# Fitting a minibinder to a molybdate transport regulator

The surface covered by the binder combines a helical patch with neighboring strands and a glycine-rich loop. It belongs to a molybdate transport system regulatory protein from Lachnospiraceae, possibly shown here as a single domain. Nothing is measured in a laboratory: both the structures and the verdict on each change come from computation.

Target sequence: MNYNYKVWLVNDDNVKFFGTGPMNLLKKTNELGSLNKAAQEMNMSYSKAFALIKKCENELSTKLLIRQVGGRDGGGSYITEEAKEFIQKYDDFNRRSNDAIKKIYNEIF

Starting binder, 90 residues: SSEDSSEEEVAAARELLNELFDILEELAERVYENDDDFDDDDDELAQVVNEGFNELFDFLDRNRGREIDAEEVAELVERIVRRVRRALEQ

The predicted pose of the binder on its target:
Amino acid sequence: MNYNYKVWLVNDDNVKFFGTGPMNLLKKTNELGSLNKAAQEMNMSYSKAFALIKKCENELSTKLLIRQVGGRDGGGSYITEEAKEFIQKYDDFNRRSNDAIKKIYNEIF
Amino acid sequence: SSEDSSEEEVAAARELLNELFDILEELAERVYENDDDFDDDDDELAQVVNEGFNELFDFLDRNRGREIDAEEVAELVERIVRRVRRALEQ
Repeated sequence: MNYNYKVWLVNDDNVKFFGTGPMNLLKKTNELGSLNKAAQEMNMSYSKAFALIKKCENELSTKLLIRQVGGRDGGGSYITEEAKEFIQKYDDFNRRSNDAIKKIYNEIF
Repeated sequence: SSEDSSEEEVAAARELLNELFDILEELAERVYENDDDFDDDDDELAQVVNEGFNELFDFLDRNRGREIDAEEVAELVERIVRRVRRALEQ
């Protein structure tokens, strides 16, 4: 017997705006220098990838991604320092939440 | 500045491409605005916007390392905008 769970961030209206999808897009964009390539690796259209990141930006009132002219693929992008900080916070939240839930699970079952 | 597009025409074409990117990105934002799980990939507008991005990136790949042809850009932009406008009217 084991357990599973998911955690994601919501705004004040309980609308999801951040989770592992947007986080992986930002991480892959940082590695690849291109949101389009990151989306391709995730089997996601560019439009969906852009919309996911833009939703995060709107909810955080912060730029996470910048489209850069003349990138190696004709249209590159990079993530901001704010994006790197937010990813780090989300990773920490996710890890510490998992540790806490695991402890509760082991106490109950 | 000879039989190819002039420097001014190339600059205007590049600006037009960026404007089209901005329009498609705004539309992508609208398509997925009301969907928490982004399950609207089968939406007609979503499909047209996705096709537009695919054409844009394909155009940029084909023209990597070459000077942009202003007439080809105008035809590309007109074609994409016409399809988007038609989808919005439905």

Each candidate makes one or more substitutions in the reference, the best design so far, and is compared with it. All substitutions are in the binder.

## The binder's first two helices and their connection

What does p.Glu29Val, in the first helix, do? Predicted binding is stronger. The glutamate lies against target Lys54 and hydrogen-bonds to Asn58. Valine gives up that bond, keeps Lys54 and reaches Phe50, while binder Glu25 settles against target Tyr46. A small nonpolar group probably suits the aromatic ring and the lysine's hydrocarbon stem better than a charge does. This candidate becomes the reference.

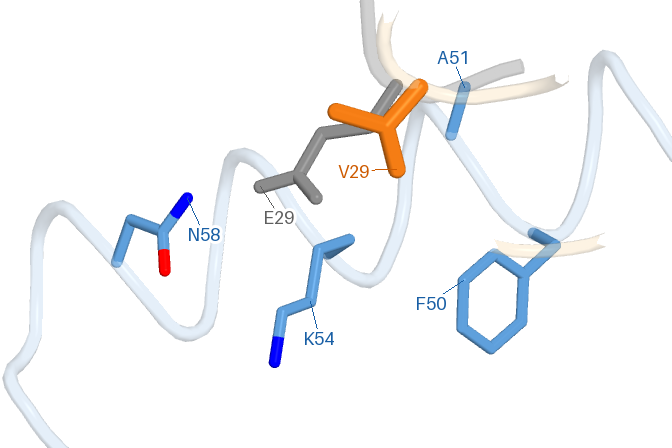
The p.Glu29Val site, with the old side chain in gray, the new one in orange, and target Phe50, Ala51, Lys54 and Asn58 in blue. Here and below, any dashes link polar atoms that lie close in one sampled model; some don't hold up in repeat predictions, and the text doesn't count them.

How does p.Leu60Ile fare in the second helix? It is predicted to be harmless, but brings no gain and is not kept. Leucine rests on target Val69, and isoleucine touches both Val69 and Gly74. The two have the same size and nonpolar character, so this spot seems indifferent to where the chain branches.

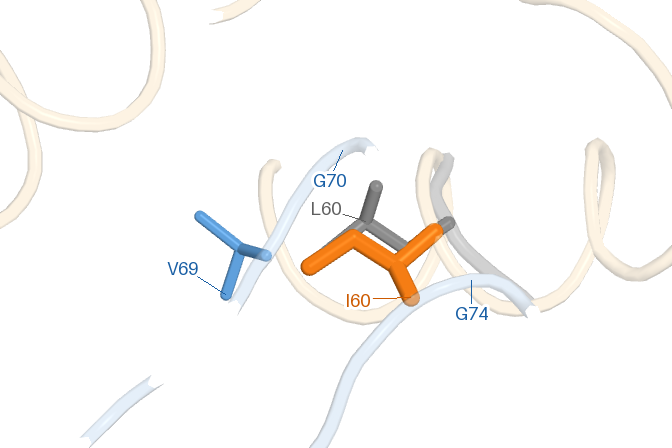
The p.Leu60Ile site with target Val69, Gly70 and Gly74.

And p.Phe57Ala, one turn earlier? The candidate is predicted to bind far more weakly. Phenylalanine lies against target Asn36 and Tyr46, whereas with alanine the binder cannot be placed with confidence. There are no reliable new contacts to read, but a methyl group presumably cannot fill the space the ring leaves. Phe57 stays.

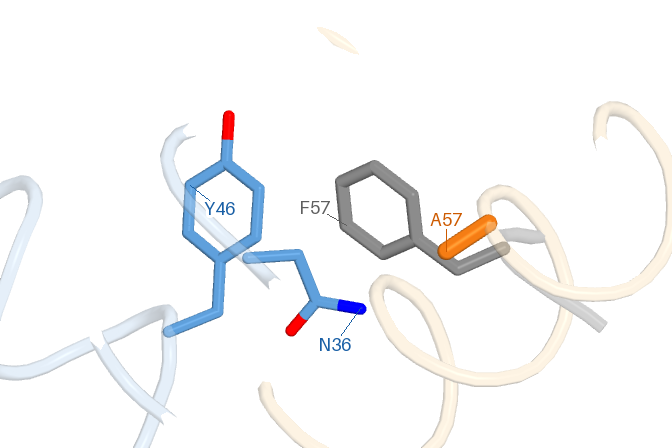
The p.Phe57Ala site with target Asn36 and Tyr46.

What follows from p.Asp36Pro/p.Ala46Leu, in the connecting loop and second helix? The pair is expected to enhance affinity and enters the reference. Neither old residue touches the target consistently, nor does the proline, and the leucine only grazes target Ser47. Elsewhere, binder Val29 reaches target Ala51, and binder Asp40 hydrogen-bonds to target Ser45. Proline may stiffen the loop, or leucine may adjust how the helices sit, but neither can be credited alone.

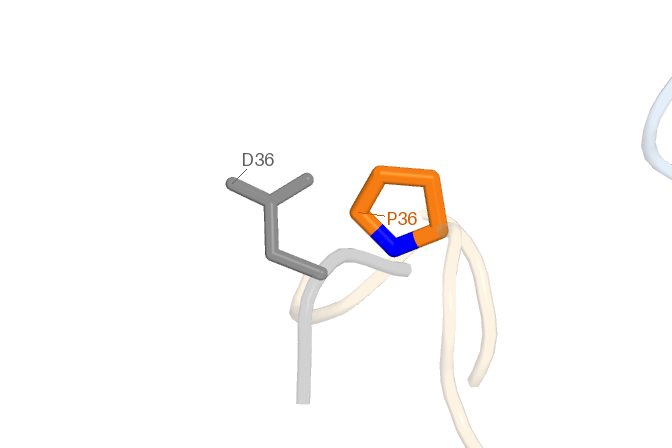
The p.Asp36Pro site, with the old binder laid onto the new pose and no target residue near enough to draw.

## From the target's helical patch to its glycine-rich loop

Now take p.Phe21Tyr, in the first helix: which way does it go? Predicted binding is weaker. Phenylalanine sits against target Arg67 and Val69, and tyrosine keeps both while adding Tyr46. Binder Phe38 and Gly65 also gain contacts, but the Val29 and Asp40 contacts just acquired disappear. The hydroxyl may shift the binder's seating, so a new contact need not be an advantage. The reference is unchanged.

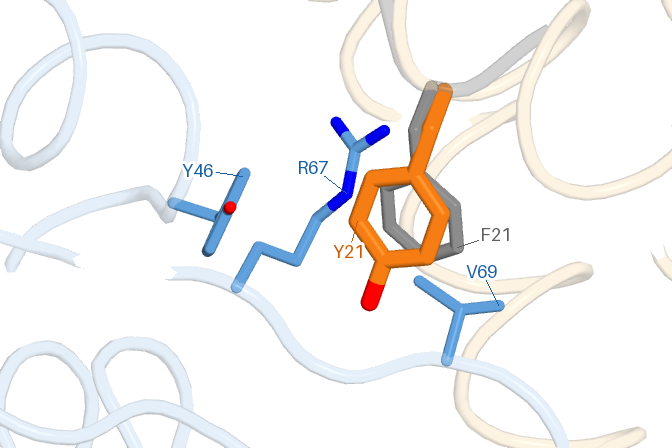
The p.Phe21Tyr site with target Tyr46, Arg67 and Val69.

What about p.Ala12Arg/p.Asn50Asp, one in each helix? Predicted binding is about the same, and the pair is set aside. Position 12 has no lasting target contact with either side chain. At position 50, aspartate hydrogen-bonds to target Ser47 as asparagine does, plausibly because both offer an oxygen at the same reach. Binder Phe38 picks up target Lys48 and Ala51, while Asp40 loses its bond to Ser45.

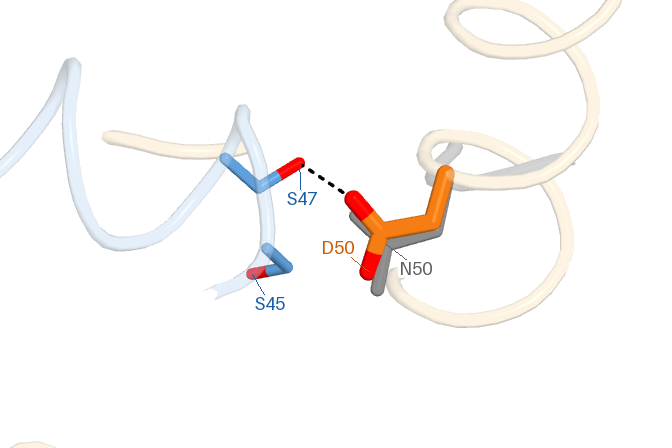
The p.Asn50Asp site with target Ser45 and Ser47.

How does the binder respond to p.Phe21Gly? This substitution is expected to reduce affinity and is dropped. Where the ring covers target Arg67 and Val69, glycine scarcely brushes Arg67. Binder Asn18 also loses a hydrogen bond to that arginine, and Val29 leaves target Ala51. Glycine removes packing surface and tends to loosen helices. Together with the tyrosine result, this suggests that the site prefers a large, wholly nonpolar side chain.

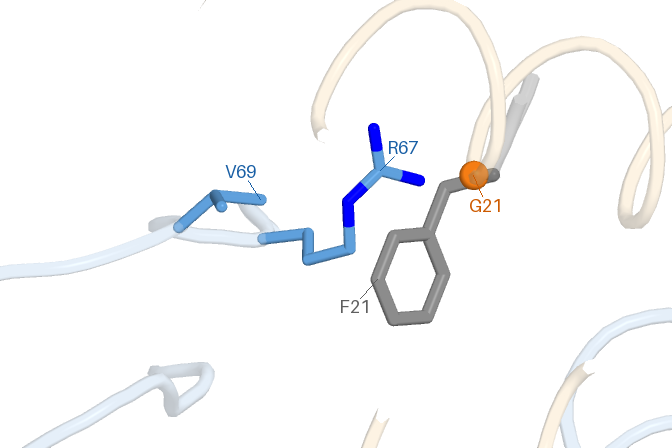
The p.Phe21Gly site with target Arg67 and Val69.

What comes of reversing a charge in the first helix with p.Arg14Glu? Expected affinity hardly moves, so arginine remains. Both side chains lie against target Gly70, and the hydrogen bond to the target backbone moves from Gly70 to Gly71. Binder Leu60 loses target Val69, and binder Arg64 loses its bond to Asp73. The sign of the charge seems to matter little beside this loop.

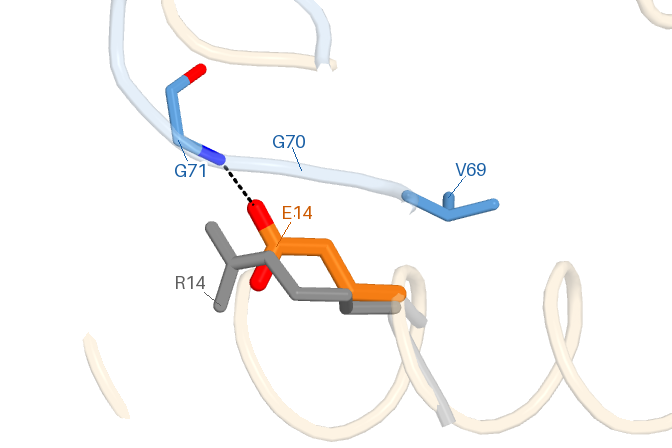
The p.Arg14Glu site with target Val69, Gly70 and Gly71.

Where does p.Phe53Tyr, in the second helix, lead? It is predicted to be very harmful and is rejected. Either ring rests on target Tyr46 and Ser47, but with tyrosine, binder Glu25 no longer packs against Tyr46 and Val29 loses Ala51. These changes do not fully explain so large a drop. The hydroxyl may crowd its neighbors or be buried without a hydrogen-bond partner.

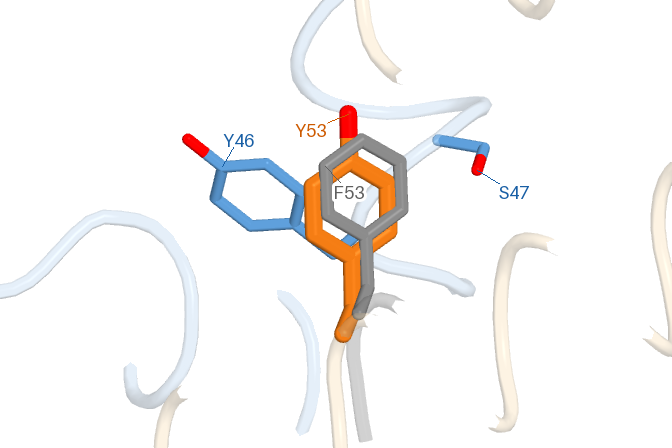
The p.Phe53Tyr site with target Tyr46 and Ser47.

What happens with p.Asp37Ala/p.Phe57Ile? Predicted binding is much weaker, and the reference stands. Loop position 37 has no stable target contact before or after. Isoleucine meets target Asn36 and Tyr46, as phenylalanine does, but binder Arg14 and Asn18 lose hydrogen bonds to target Gly70 and Arg67, respectively. Given the earlier p.Phe57Ala result, losing the ring is the likelier cause, although the loop substitution may contribute.

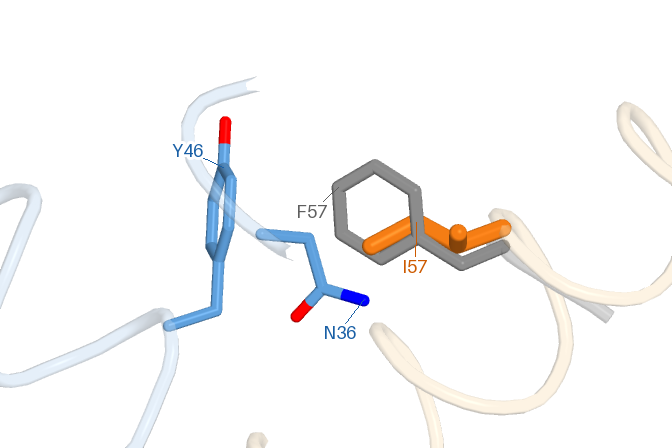
The p.Phe57Ile site with target Asn36 and Tyr46.

## The binder's loops

How does p.Phe38Ile compare? The candidate is predicted to bind more tightly and becomes the reference. Phe38 touches target Lys48, Ala51, Leu52 and Lys55 in the starting design, but by this stage it has no steady contact, and neither does isoleucine. The contacts therefore do not explain the gain, which might arise from the shape of the loop.

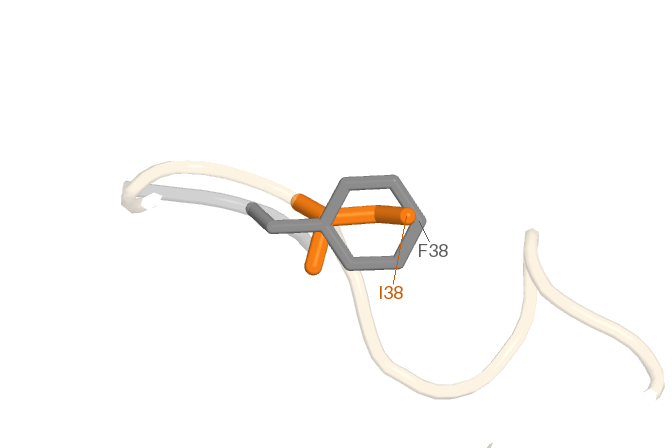
The p.Phe38Ile site, with no target residue near enough to draw.

What is the effect of p.Arg64Lys, in the loop after the second helix? Predicted binding is essentially unchanged, and arginine is retained. It leans on target Asp73 and hydrogen-bonds to its backbone, while sitting near the like charge of target Lys37. Lysine loses the Asp73 contacts and remains near Lys37, which suggests that those contacts contribute little.

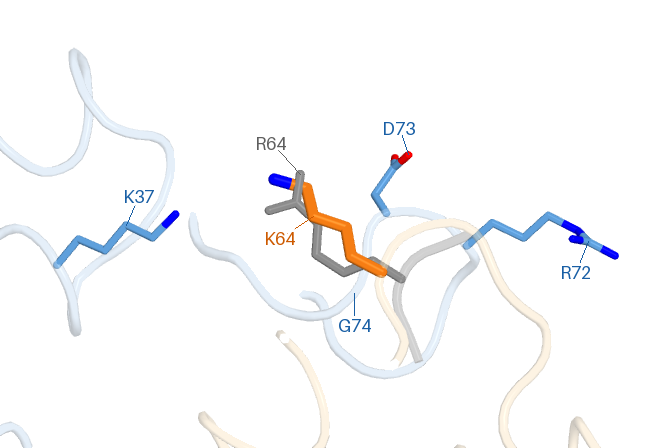
The p.Arg64Lys site with target Lys37, Arg72, Asp73 and Gly74.

And next door, p.Gly65Gln? It too is predicted to be harmless, and is not adopted. Glycine makes a backbone-to-backbone hydrogen bond with target Arg72, which glutamine only skims. Meanwhile, the backbone of binder Pro36 gains a bond to target Lys48. One bond may offset the other, or neither may matter much.

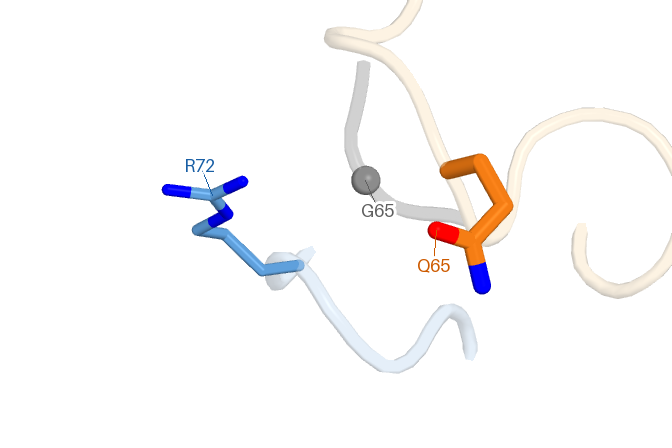
The p.Gly65Gln site with target Arg72.

## Around target Tyr46 and its neighbors

What does p.Phe57Leu bring? The binder is predicted to bind more weakly, so phenylalanine stays. Leucine still touches target Asn36 and Tyr46, but binder Glu25 stops packing against Tyr46. Every nonaromatic replacement here accompanies a predicted loss, suggesting that the site needs a broad, flat ring as well as nonpolar character.

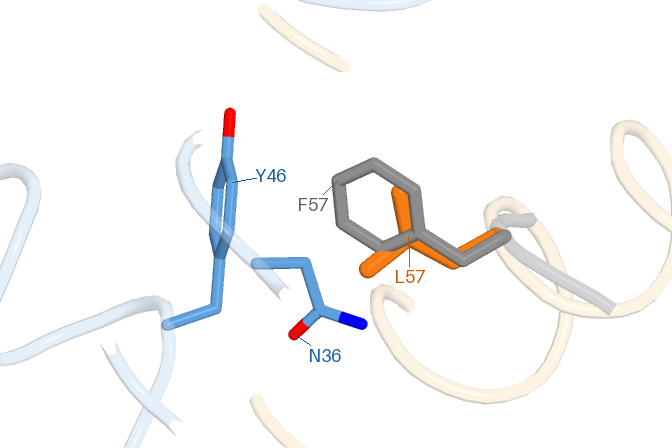
The p.Phe57Leu site with target Asn36 and Tyr46.

How does p.Asp22Asn/p.Glu25Asp play out in the first helix? The pair is expected to reduce affinity and is discarded. At position 22, a salt bridge to target Arg67 becomes a hydrogen bond. At position 25, the shorter aspartate keeps its salt bridge to Arg67 and its contact with Phe50, but neither bonds to nor packs against Tyr46. Binder Asn18 also loses its bonds to Arg67. Lost charge and lost reach are both plausible causes, and this candidate cannot separate them.

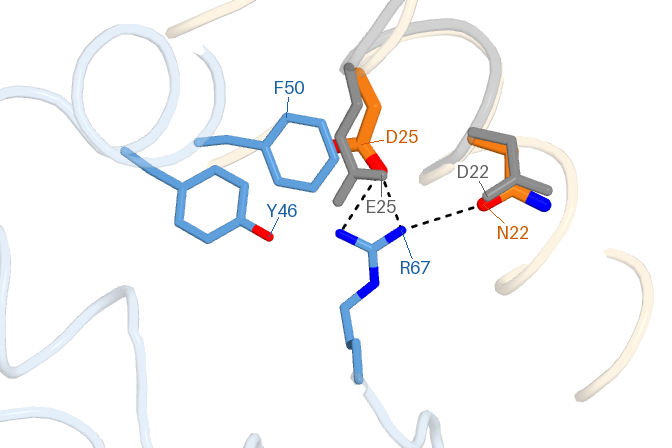
The p.Asp22Asn/p.Glu25Asp sites with target Tyr46, Phe50 and Arg67.

What results from p.Tyr32His/p.Leu60Arg, one in each helix? Together they are predicted to be harmful, and neither is kept. Tyrosine spans target Ser47, Lys48 and Ala51, while the smaller histidine misses Ser47. Arginine touches target Gly75 in place of leucine's Val69 and Gly74. Binder Arg14, Leu17 and Asn18 also lose contacts along the target stretch from Arg67 to Gly70. The smaller ring, a charge in a nonpolar spot, or both could be responsible.

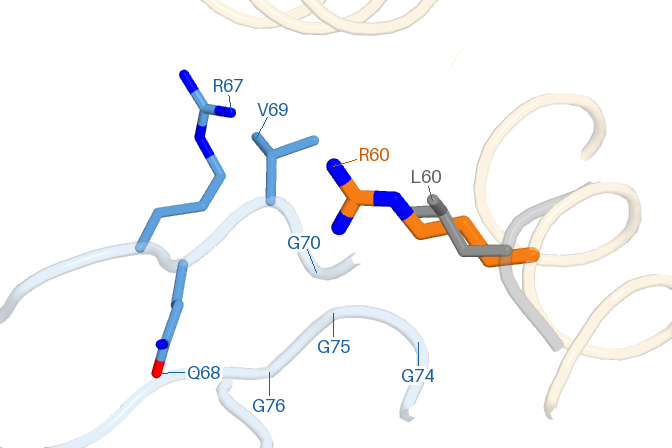
The p.Leu60Arg site with target Arg67, Val69, Gly70, Gly74 and Gly75.

## The whole interface

The best design carries p.Glu29Val/p.Asp36Pro/p.Phe38Ile/p.Ala46Leu. Its predicted binding is far stronger than that of the starting binder, and its interface is modelled with confidence.

Final binder: SSEDSSEEEVAAARELLNELFDILEELAVRVYENDPDIDDDDDELLQVVNEGFNELFDFLDRNRGREIDAEEVAELVERIVRRVRRALEQ

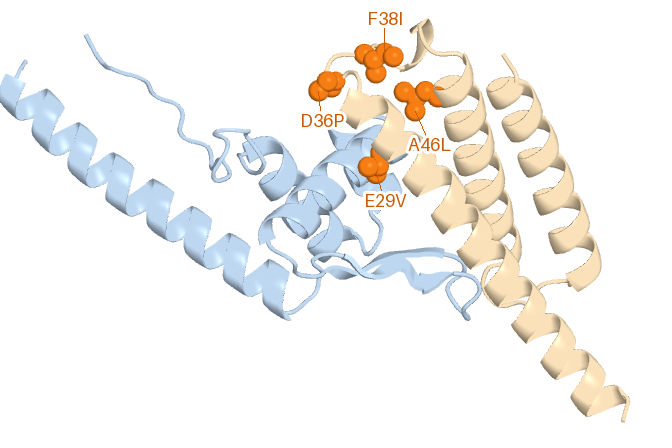
The final complex, with the target in pale blue, the binder in pale orange and the side chains that differ from the start as orange spheres.

The predictions favor phenylalanine at binder positions 53 and 57, around target Tyr46, and at position 21, against target Arg67 and Val69. They also favor valine over glutamate at position 29, facing target Phe50, Ala51 and Lys54. On evidence from paired substitutions only, they support keeping acidic Asp22 and Glu25 at target Arg67, Tyr32 across the helical patch, and a nonpolar residue at position 60, where leucine and isoleucine are interchangeable.

Position 50 appears to accept asparagine or aspartate as a partner for target Ser47, and positions 14, 64 and 65 tolerate the changes tried. Pro36 with Leu46, and separately Ile38, are predicted to be helpful despite little direct contact. What the predictions most clearly discourage is adding a hydroxyl to the ring at position 21 or 53, or removing the ring at position 21 or 57.